Q: What stands out about the site on this target, an SCP2 domain-containing protein from Anaerolineae?

A: A methionine, presenting its flexible, greasy side chain from a short helix. The second and third helices of a 67-residue minibinder lie across it and a neighbouring helix flanked by lysines. All structures and outcomes here are computed, so they are plausible but untested by measurement.

Q: These are the sequences I have.

Target: MRPRTCAQAIEGMALSLDPEQAGDMETVIQFHVSGEGGGEWYLTIQDGQCRCERGVAAKPALTITTPADVWLAIARKELSGAMALMTGKYKAQGKMGLLLKMDKIFSRPLTEADVAARGWLEE

Starting binder: DFEEALRIMKRVKHGEIREAFDKVLSQYERLKKNPNSEDDLEEIEDLEELIIIFAELYLEFVRRRSQ

Computed backbone of the complex, before any changes:
């Protein structure tokens, strides 16, 4: 799937959680997204599940602060996330090791049922 | 090699790359000196891997620009 907005990209991340890779992980990842299509979302990982909610979490383990266009390019595989972080195109604060795990834990391919549950394909 | 990655990261002087490296290095050094939990031990291992990845990306970044 190729997201058109950061909301789709971040909600898609949540749906892509692989329970086996996540294991017994309990953590919260906060996103602060600037620019057009921006906003605030946080992902809560617990019990092999991931929820995406709008707003600001009380105690996130990792906070990502990014321009919308940068994060969307990363989600579309047009920009390397590791290179973007190293070169300062987006910022992260907190448990930096979690960034390393994101590709592995958010690796489940989305199904039509997953997308339909969120209403994305009903149009 | 992790020790080589550390040497590379500590010598980088460029602004945004230096800043990103400093964040990772300072967290690693703080946790390594005084780990308090199994979560800290896991984070130390993750940071070591991230340090290697950053150093390799930096060398590739520099190599491409020096051609």
């Amino acid at each position: 799937m190729r997201p058109r907005t950061c909301a789709q990209a971040i909600e898609g991340m949540a749906l892509s959680l692989d329970p086996e890779q996540a294991g017994d992980m309990e953590t919260v990842i906060q996103f602060h997204v600037s620019g057009e299509g921006g906003g605030e979302w946080y992902l809560t990982i617990q019990d092999g599940q991931c929820r995406c909610e709008r707003g600001v979490a009380a105690k996130p383990a990792l906070t990502i602060t990014t321009p919308a266009d940068v994060w969307l390019a990363i989600a579309r595989k047009e920009l390397s996330g590791a290179m973007a972080l190293m070169t300062g195109k987006y910022k992260a604060q907190g448990k930096m090791g979690l960034l390393l795990k994101m590709d592995k834990i958010f690796s489940r391919p989305l199904t039509e049922a997953d997308v339909a549950a969120r209403g994305w394909l009903e149009e | 090699d992790f020790e080589e990655a550390l040497r590379i990261m500590k010598r980088v002087k460029h602004g945004e790359i230096r800043e990103a490296f400093d964040k990772v290095l300072s967290q690693y050094e703080r946790l390594k000196k005084n780990p308090n939990s199994e979560d800290d031990l896991e984070e130390i291992e993750d940071l070591e891997e991230l340090i290697i990845i950053f150093a390799e990306l930096y060398l590739e970044f520099v190599r491409r620009r020096s051609q």

I'm deciding whether to order a candidate with glycine in place of Lys10, valine in place of Ile17 and leucine in place of Asp46. Does it bind better or worse than the start?

A: Better; predicted binding improves. On the binder's third helix, Asp46 touches the target's Gly97 and forms a salt bridge with Lys101. Leucine gives up the charge pairing but lies against both residues and Leu100, plausibly extending the nonpolar interface. Val17, on the second helix, keeps isoleucine's contacts with the target's Met86 and Thr87, while position 10, on the first, makes no lasting contact. The credit cannot be divided, and all three carry forward.

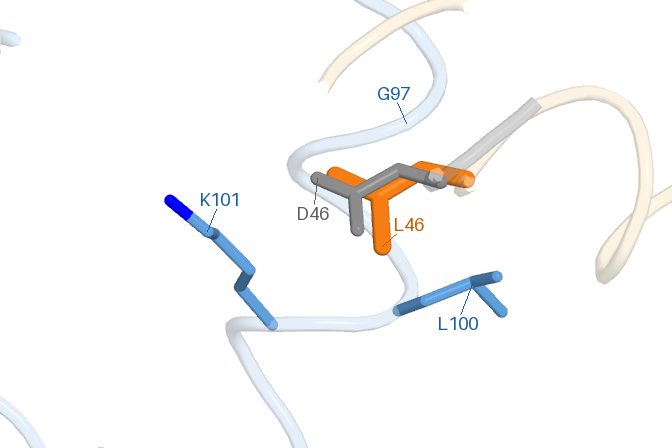
Leucine in place of Asp46 beside Gly97, Leu100 and Lys101, with the old side chain gray, the new one orange and target residues blue. In every panel, a dashed line is a polar contact in that particular model; the discussion ignores those that don't recur across predictions.

Q: True or false: tyrosine in place of Glu16, aspartate in place of Glu49 and valine in place of Leu50 would boost affinity.

A: False; predicted affinity falls sharply, and the binder cannot be placed reliably. In the best design so far, Glu16 on the second helix pairs with the target's Lys91, while Glu49 and Leu50 on the third touch its Leu100. Losing the charge and shortening both other side chains could each contribute.

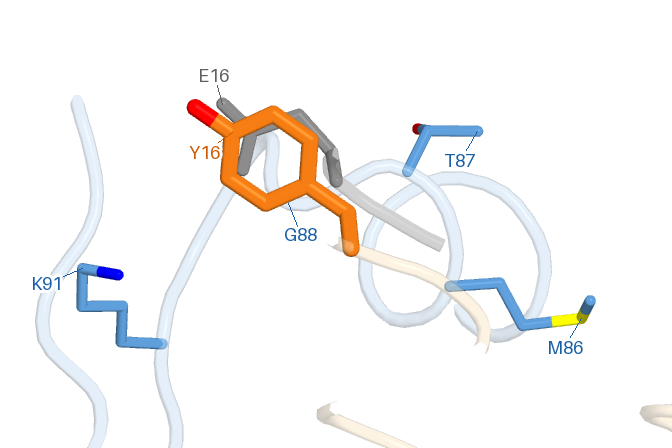
Tyrosine in place of Glu16, with the target's Met86, Thr87, Gly88 and Lys91.

Q: Does serine in place of Ala20 reduce the binder's hold?

A: No, the modelled hold becomes firmer. Alanine, on the second helix, simply rests against the target's Met86. Serine keeps that contact and adds hydrogen bonds to the backbone of Leu85 and Met86. Its hydroxyl seems to satisfy exposed backbone groups while taking little extra room. This becomes the best design so far.

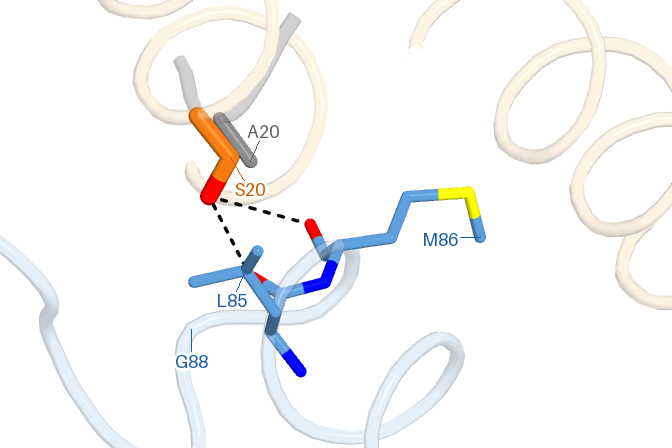
Serine in place of Ala20, with the target's Leu85, Met86 and Gly88.

Q: What happens with isoleucine in place of both Gln27 and Leu57?

A: Predicted binding gets much weaker, with no dependable arrangement of the complex. Gln27, on the second helix, touches the target's Met96 and hydrogen-bonds to the Gly94 backbone, which an isoleucine side chain cannot do. Leu57, on the third, fits against Ala82, Met83 and Met86, where branching nearer the backbone may fit poorly.

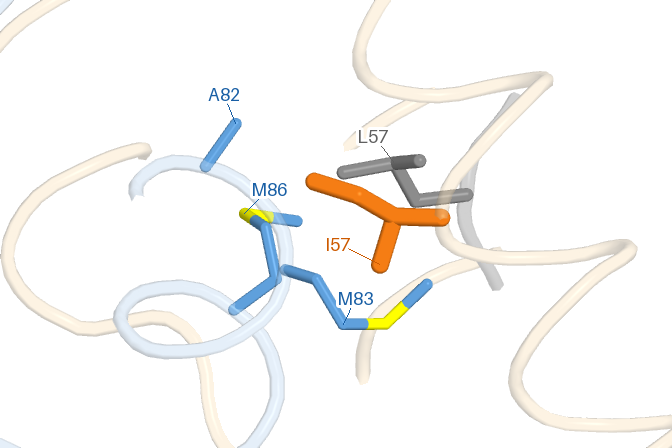
Isoleucine in place of Leu57, with the target's Ala82, Met83 and Met86.

Q: Could arginine in place of Lys23, aspartate in place of Glu42 and histidine in place of Phe54 weaken the interaction?

A: Unlikely; it is expected to stay similar. On the third helix, histidine keeps phenylalanine's contacts with the target's Leu85 and Met86, perhaps because it too is a flat ring. The shorter Asp42 loses the salt bridge to Lys101, and position 23, on the second helix, trades Met96 for Lys91. None is kept.

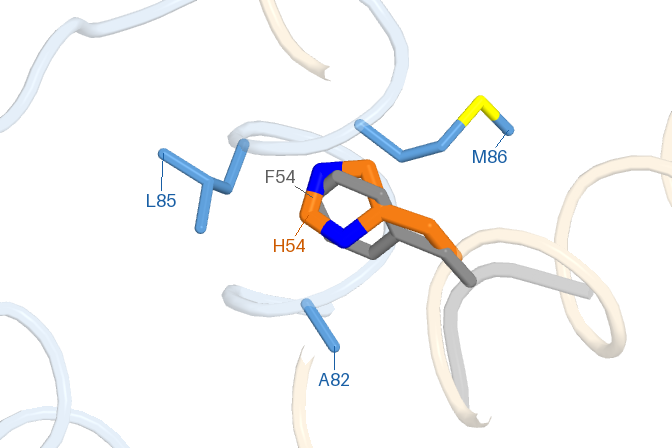
Histidine in place of Phe54, with the target's Ala82, Leu85 and Met86.

Q: Would a candidate with isoleucine in place of Leu46, glutamate in place of Leu50 and leucine in place of Phe54 bind better or worse?

A: Far worse by prediction, and its position on the target is uncertain. These third-helix residues form a greasy stripe across the target's Leu100, Leu85 and Met86. A charge in the middle, at position 50, is a likely problem, though both neighbours also change shape.

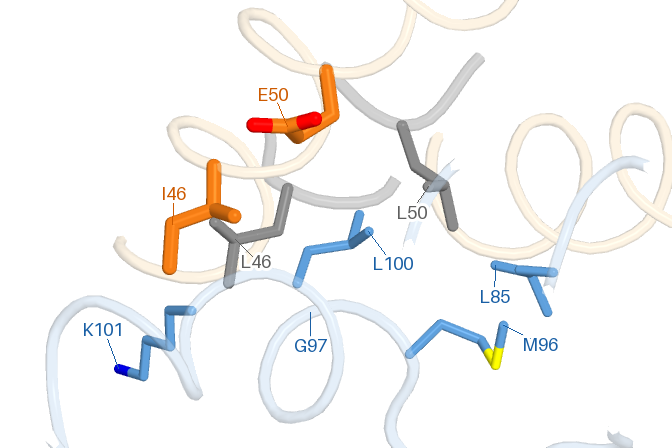
Isoleucine in place of Leu46 and glutamate in place of Leu50, with the target's Leu85, Met96, Gly97, Leu100 and Lys101.

Q: True or false: alanine in place of Glu19 would raise affinity.

A: False; computed affinity stays level. This second-helix glutamate only grazes the target's Lys91, and alanine makes no lasting contact, so there is apparently little to lose. Glu19 stays.

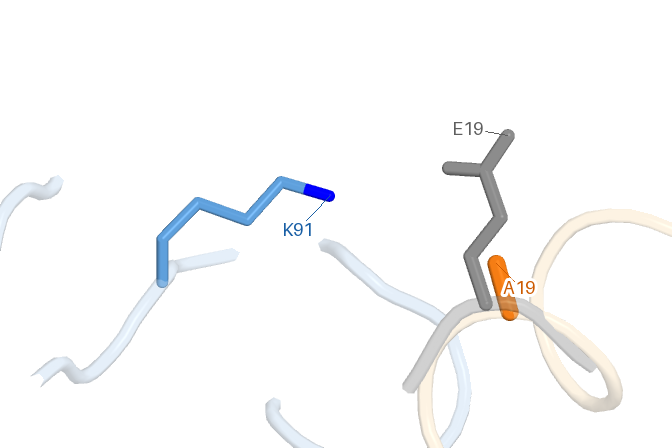
Alanine in place of Glu19, with the target's Lys91.

Q: Does leucine in place of Val17, with alanine in place of Leu57, loosen the hold?

A: Yes, the predicted hold is greatly reduced. Ala57 still touches the target's Met86 but cannot reach Ala82 or Met83, probably leaving that patch uncovered. Leu17 stays against Met86 and gains a backbone-to-backbone hydrogen bond with it, but loses Thr87. Either substitution may contribute.

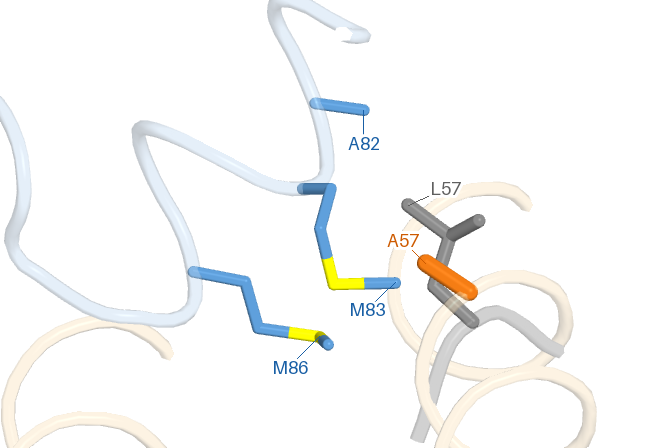
Alanine in place of Leu57, with the target's Ala82, Met83 and Met86.

Q: What comes of aspartate in place of Glu19, isoleucine in place of Leu50 and histidine in place of Phe61?

A: Nothing much; modelled binding is roughly unchanged. Ile50 keeps the target's Leu100 and exchanges Leu85 for Met96, so it still covers nonpolar surface. Asp19 loses a marginal contact. His61, late in the third helix, gives up phenylalanine's contacts with Met83, Met86 and Thr87, suggesting that those are dispensable. The candidate is set aside.

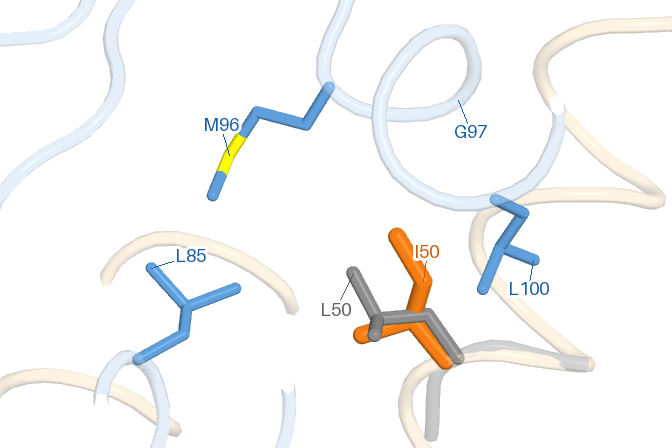
Isoleucine in place of Leu50, with the target's Leu85, Met96, Gly97 and Leu100.

Q: Could phenylalanine in place of Leu46 weaken the interaction?

A: Yes, it likely weakens it greatly, leaving no trustworthy model of the complex. Leucine nestles against the target's Gly97, Leu100 and Lys101. Glycine lets the two helices approach closely, and a rigid aromatic ring is probably too large for that space.

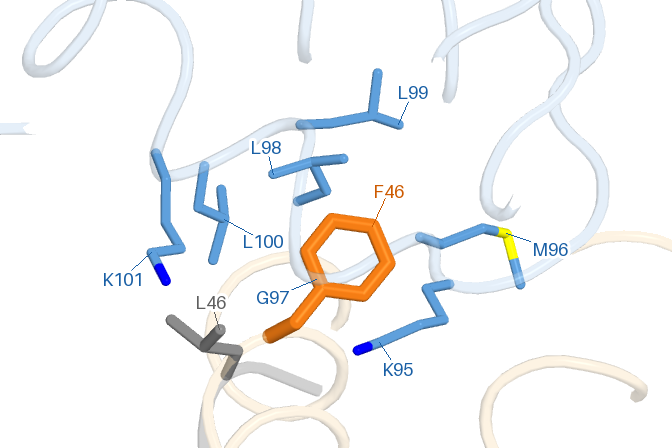
Phenylalanine in place of Leu46, overlaid on the earlier design's pose, with the target's Lys95 through Lys101.

Q: If I order phenylalanine in place of Glu49 and leucine in place of Phe54, is binding better or worse?

A: Much worse in the prediction, with no convincing placement. Glu49 borders the target's Leu100, where a ring might crowd the interface. Phe54 covers Leu85 and Met86, and leucine lacks its flat face. Both candidates with Leu54 fare badly, but neither tests it alone.

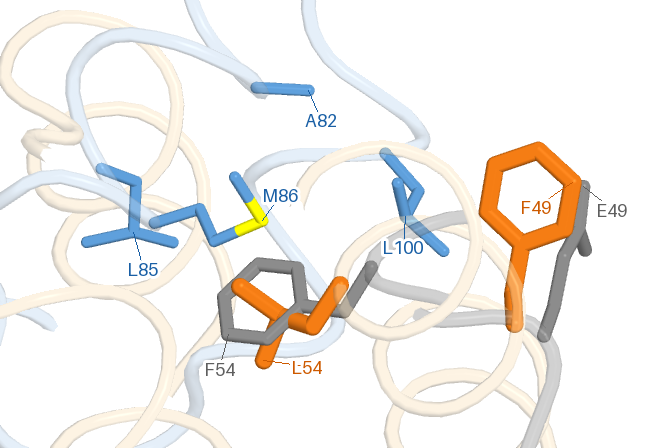
Leucine in place of Phe54 and phenylalanine in place of Glu49, overlaid on the earlier design's pose, with the target's Ala82, Leu85, Met86 and Leu100.

Q: True or false: lysine in place of Glu16 and methionine in place of Phe61 would boost affinity.

A: True, predicted affinity goes up. Glu16 by now only brushes the target's Met86 and Thr87, whereas lysine's long chain settles against Thr87. Met61 keeps Met86 but drops phenylalanine's contacts with Met83 and Thr87. The contacts alone do not explain the gain. Both substitutions join the best design so far.

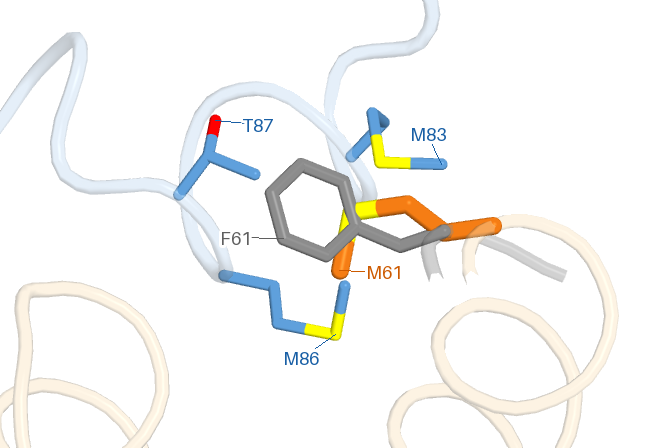
Methionine in place of Phe61, with the target's Met83, Met86 and Thr87.

Q: Does isoleucine in place of Val17, with asparagine in place of Leu46, reduce the hold?

A: No, the computed hold is about the same. Ile17 meets the target's Met86 and Thr87 just as valine does. Asn46 retains Gly97 but loses Leu100 and Lys101. Asparagine resembles leucine in size and branching, so shape may matter more here than greasiness. Neither is adopted.

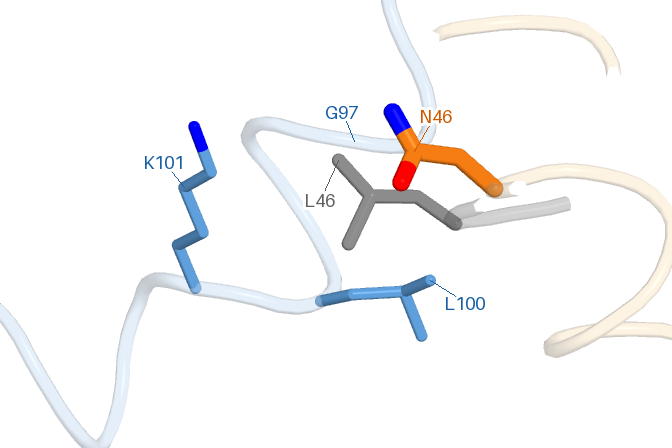
Asparagine in place of Leu46, with the target's Gly97, Leu100 and Lys101.

Q: What happens with aspartate in place of both Glu49 and Leu50, and methionine in place of Phe54?

A: Predicted binding gets far weaker, and the binder finds no reliable seat. Leu50 normally lies against the target's Leu85 and Leu100, where burying a carboxylate should be costly. The shorter side chain at 49 and the missing ring at 54 may add to the damage.

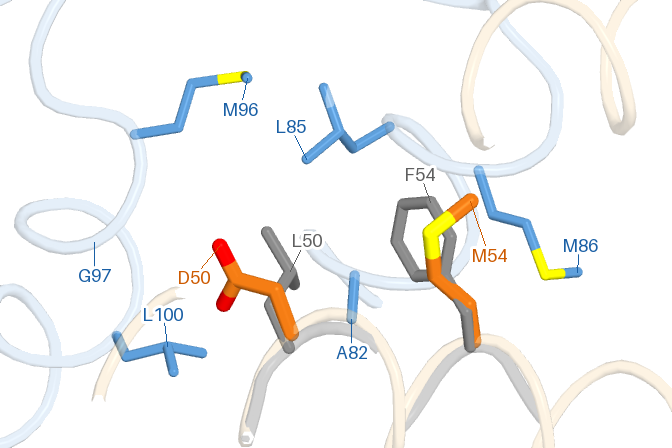
Aspartate in place of Leu50 and methionine in place of Phe54, overlaid on the earlier design's pose, with target residues including Leu85, Met86 and Leu100.

Q: Could tryptophan in place of Glu42, glutamine in place of Glu43 and isoleucine in place of Leu57 weaken the interaction?

A: Yes, it is expected to weaken considerably. Early in the third helix, Trp42 leans on the target's Lys101 without the salt bridge. Gln43 keeps the Lys95 contact and a hydrogen bond to the Gly97 backbone, but loses the one to Met96. Ile57 touches the same residues as leucine. Meanwhile, the binder's Leu46 loses Leu100 and Lys101, and its Leu50 loses Leu85, suggesting a less snug helix.

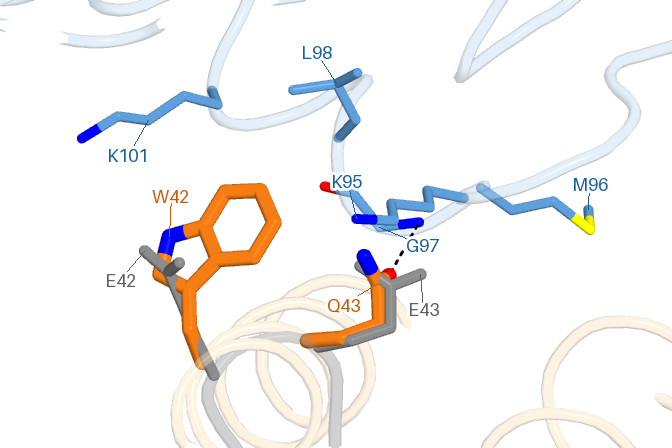
Glutamine in place of Glu43 and tryptophan in place of Glu42, with the target's Lys95, Met96, Gly97, Leu98 and Lys101.

Q: Is a candidate with alanine in place of Glu43 and lysine in place of Ile53 better or worse?

A: Worse; predicted binding drops. Alanine gives up the contact with the target's Lys95 and the backbone hydrogen bonds to Met96 and Gly97. Further along the third helix, Ile53 rests on Leu100, whereas lysine touches Ala82 instead, bringing a charge to a nonpolar patch.

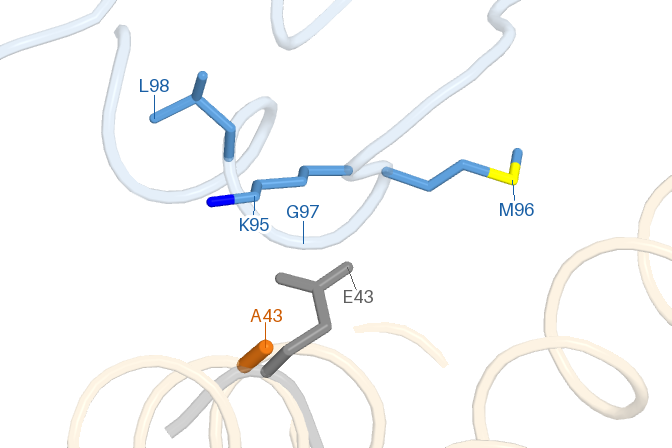
Alanine in place of Glu43, with the target's Lys95, Met96, Gly97 and Leu98.

Q: True or false: serine in place of Glu43 would raise affinity.

A: False; modelled affinity stays level. Serine also loses those hydrogen bonds and only skims the target's Lys95. Other binder residues may compensate: Gln27 bonds to the Met96 backbone and Asp39 pairs with Lys95. This casts suspicion on Lys53 in the previous candidate, although serine is not alanine. Glu43 stays.

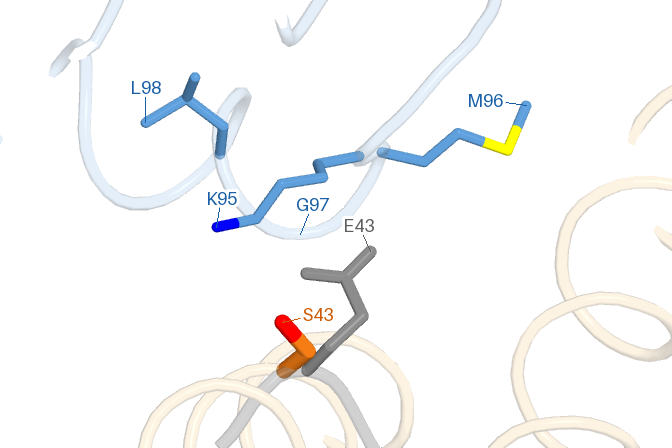
Serine in place of Glu43, with the target's Lys95, Met96, Gly97 and Leu98.

Q: Do leucine in place of Lys16, tryptophan in place of Ser20 and valine in place of Leu46 reduce the hold?

A: Yes, the predicted hold is severely reduced, and no clear binding arrangement emerges. Ser20 sits close against the backbone of the target's Leu85 and Met86, so tryptophan probably collides there while removing the hydroxyl. The substitutions facing Thr87 and Gly97, at 16 and 46, may also hurt.

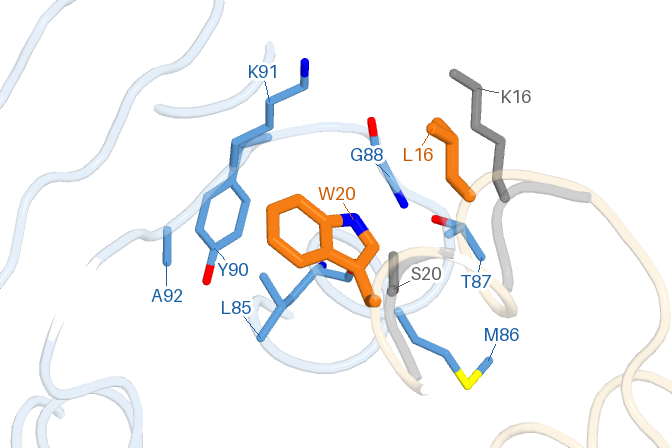
Tryptophan in place of Ser20 and leucine in place of Lys16, overlaid on the earlier design's pose, with target residues including Leu85, Met86, Thr87 and Lys91.

Q: What happens with phenylalanine in place of Val17 and glutamate in place of Gln27?

A: Computed binding gets much weaker. Phe17 still meets the target's Met86 and Thr87, but its bulk may shift the binder, whose Val24 loses Met96 and whose Leu50 loses Leu85. Glu27 keeps Met96 but loses the hydrogen bond to the Gly94 backbone, presumably because a carboxylate cannot donate one.

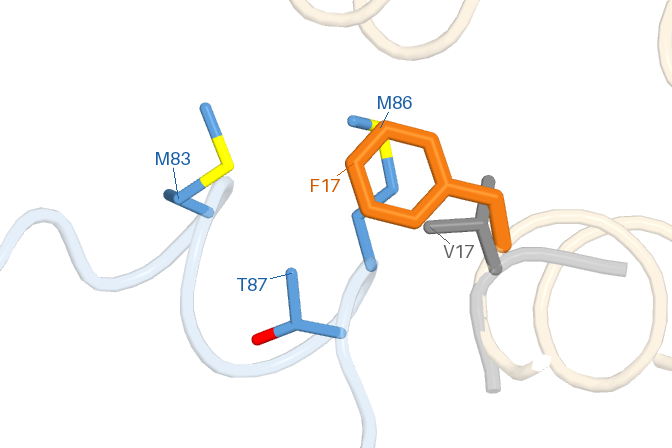
Phenylalanine in place of Val17, with the target's Met83, Met86 and Thr87.

Q: Which design comes out best overall?

A: The one carrying Gly10, Lys16, Val17, Ser20, Leu46 and Met61. It is predicted to bind far better than the start, with a confidently modelled interface.

Final binder: DFEEALRIMGRVKHGKVRESFDKVLSQYERLKKNPNSEDDLEEIELLEELIIIFAELYLEMVRRRSQ

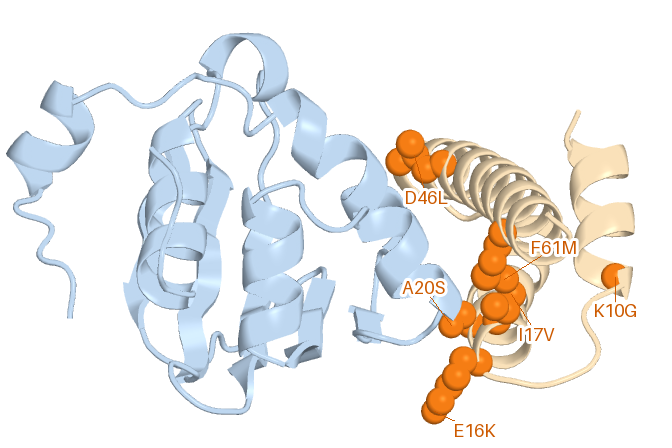
The whole final complex, with the target pale blue, the binder pale orange and side chains that differ from the start as orange spheres.

Q: What does this target want from a binder?

A: The predictions favor well-fitted nonpolar cover over its Met86, Leu85 and Leu100. On the binder, that means valine or isoleucine at 17, leucine or isoleucine at 50, isoleucine at 53, a flat ring at 54 and leucine at 57. Position 46 suits a leucine-sized side chain against the target's Gly97.

They also favor hydrogen bonds to the target's backbone from serine at 20, the only gain traced to a single substitution, and probably from glutamine at 27. Lysine at 16 and methionine at 61 are favored as a pair, while 19 and 43 tolerate smaller residues.

They disfavor phenylalanine at 46. With less certainty, since these substitutions come in groups, they also argue against large rings at 17 and 20, charges at 50 and 53, leucine at 54, and alanine or isoleucine at 57.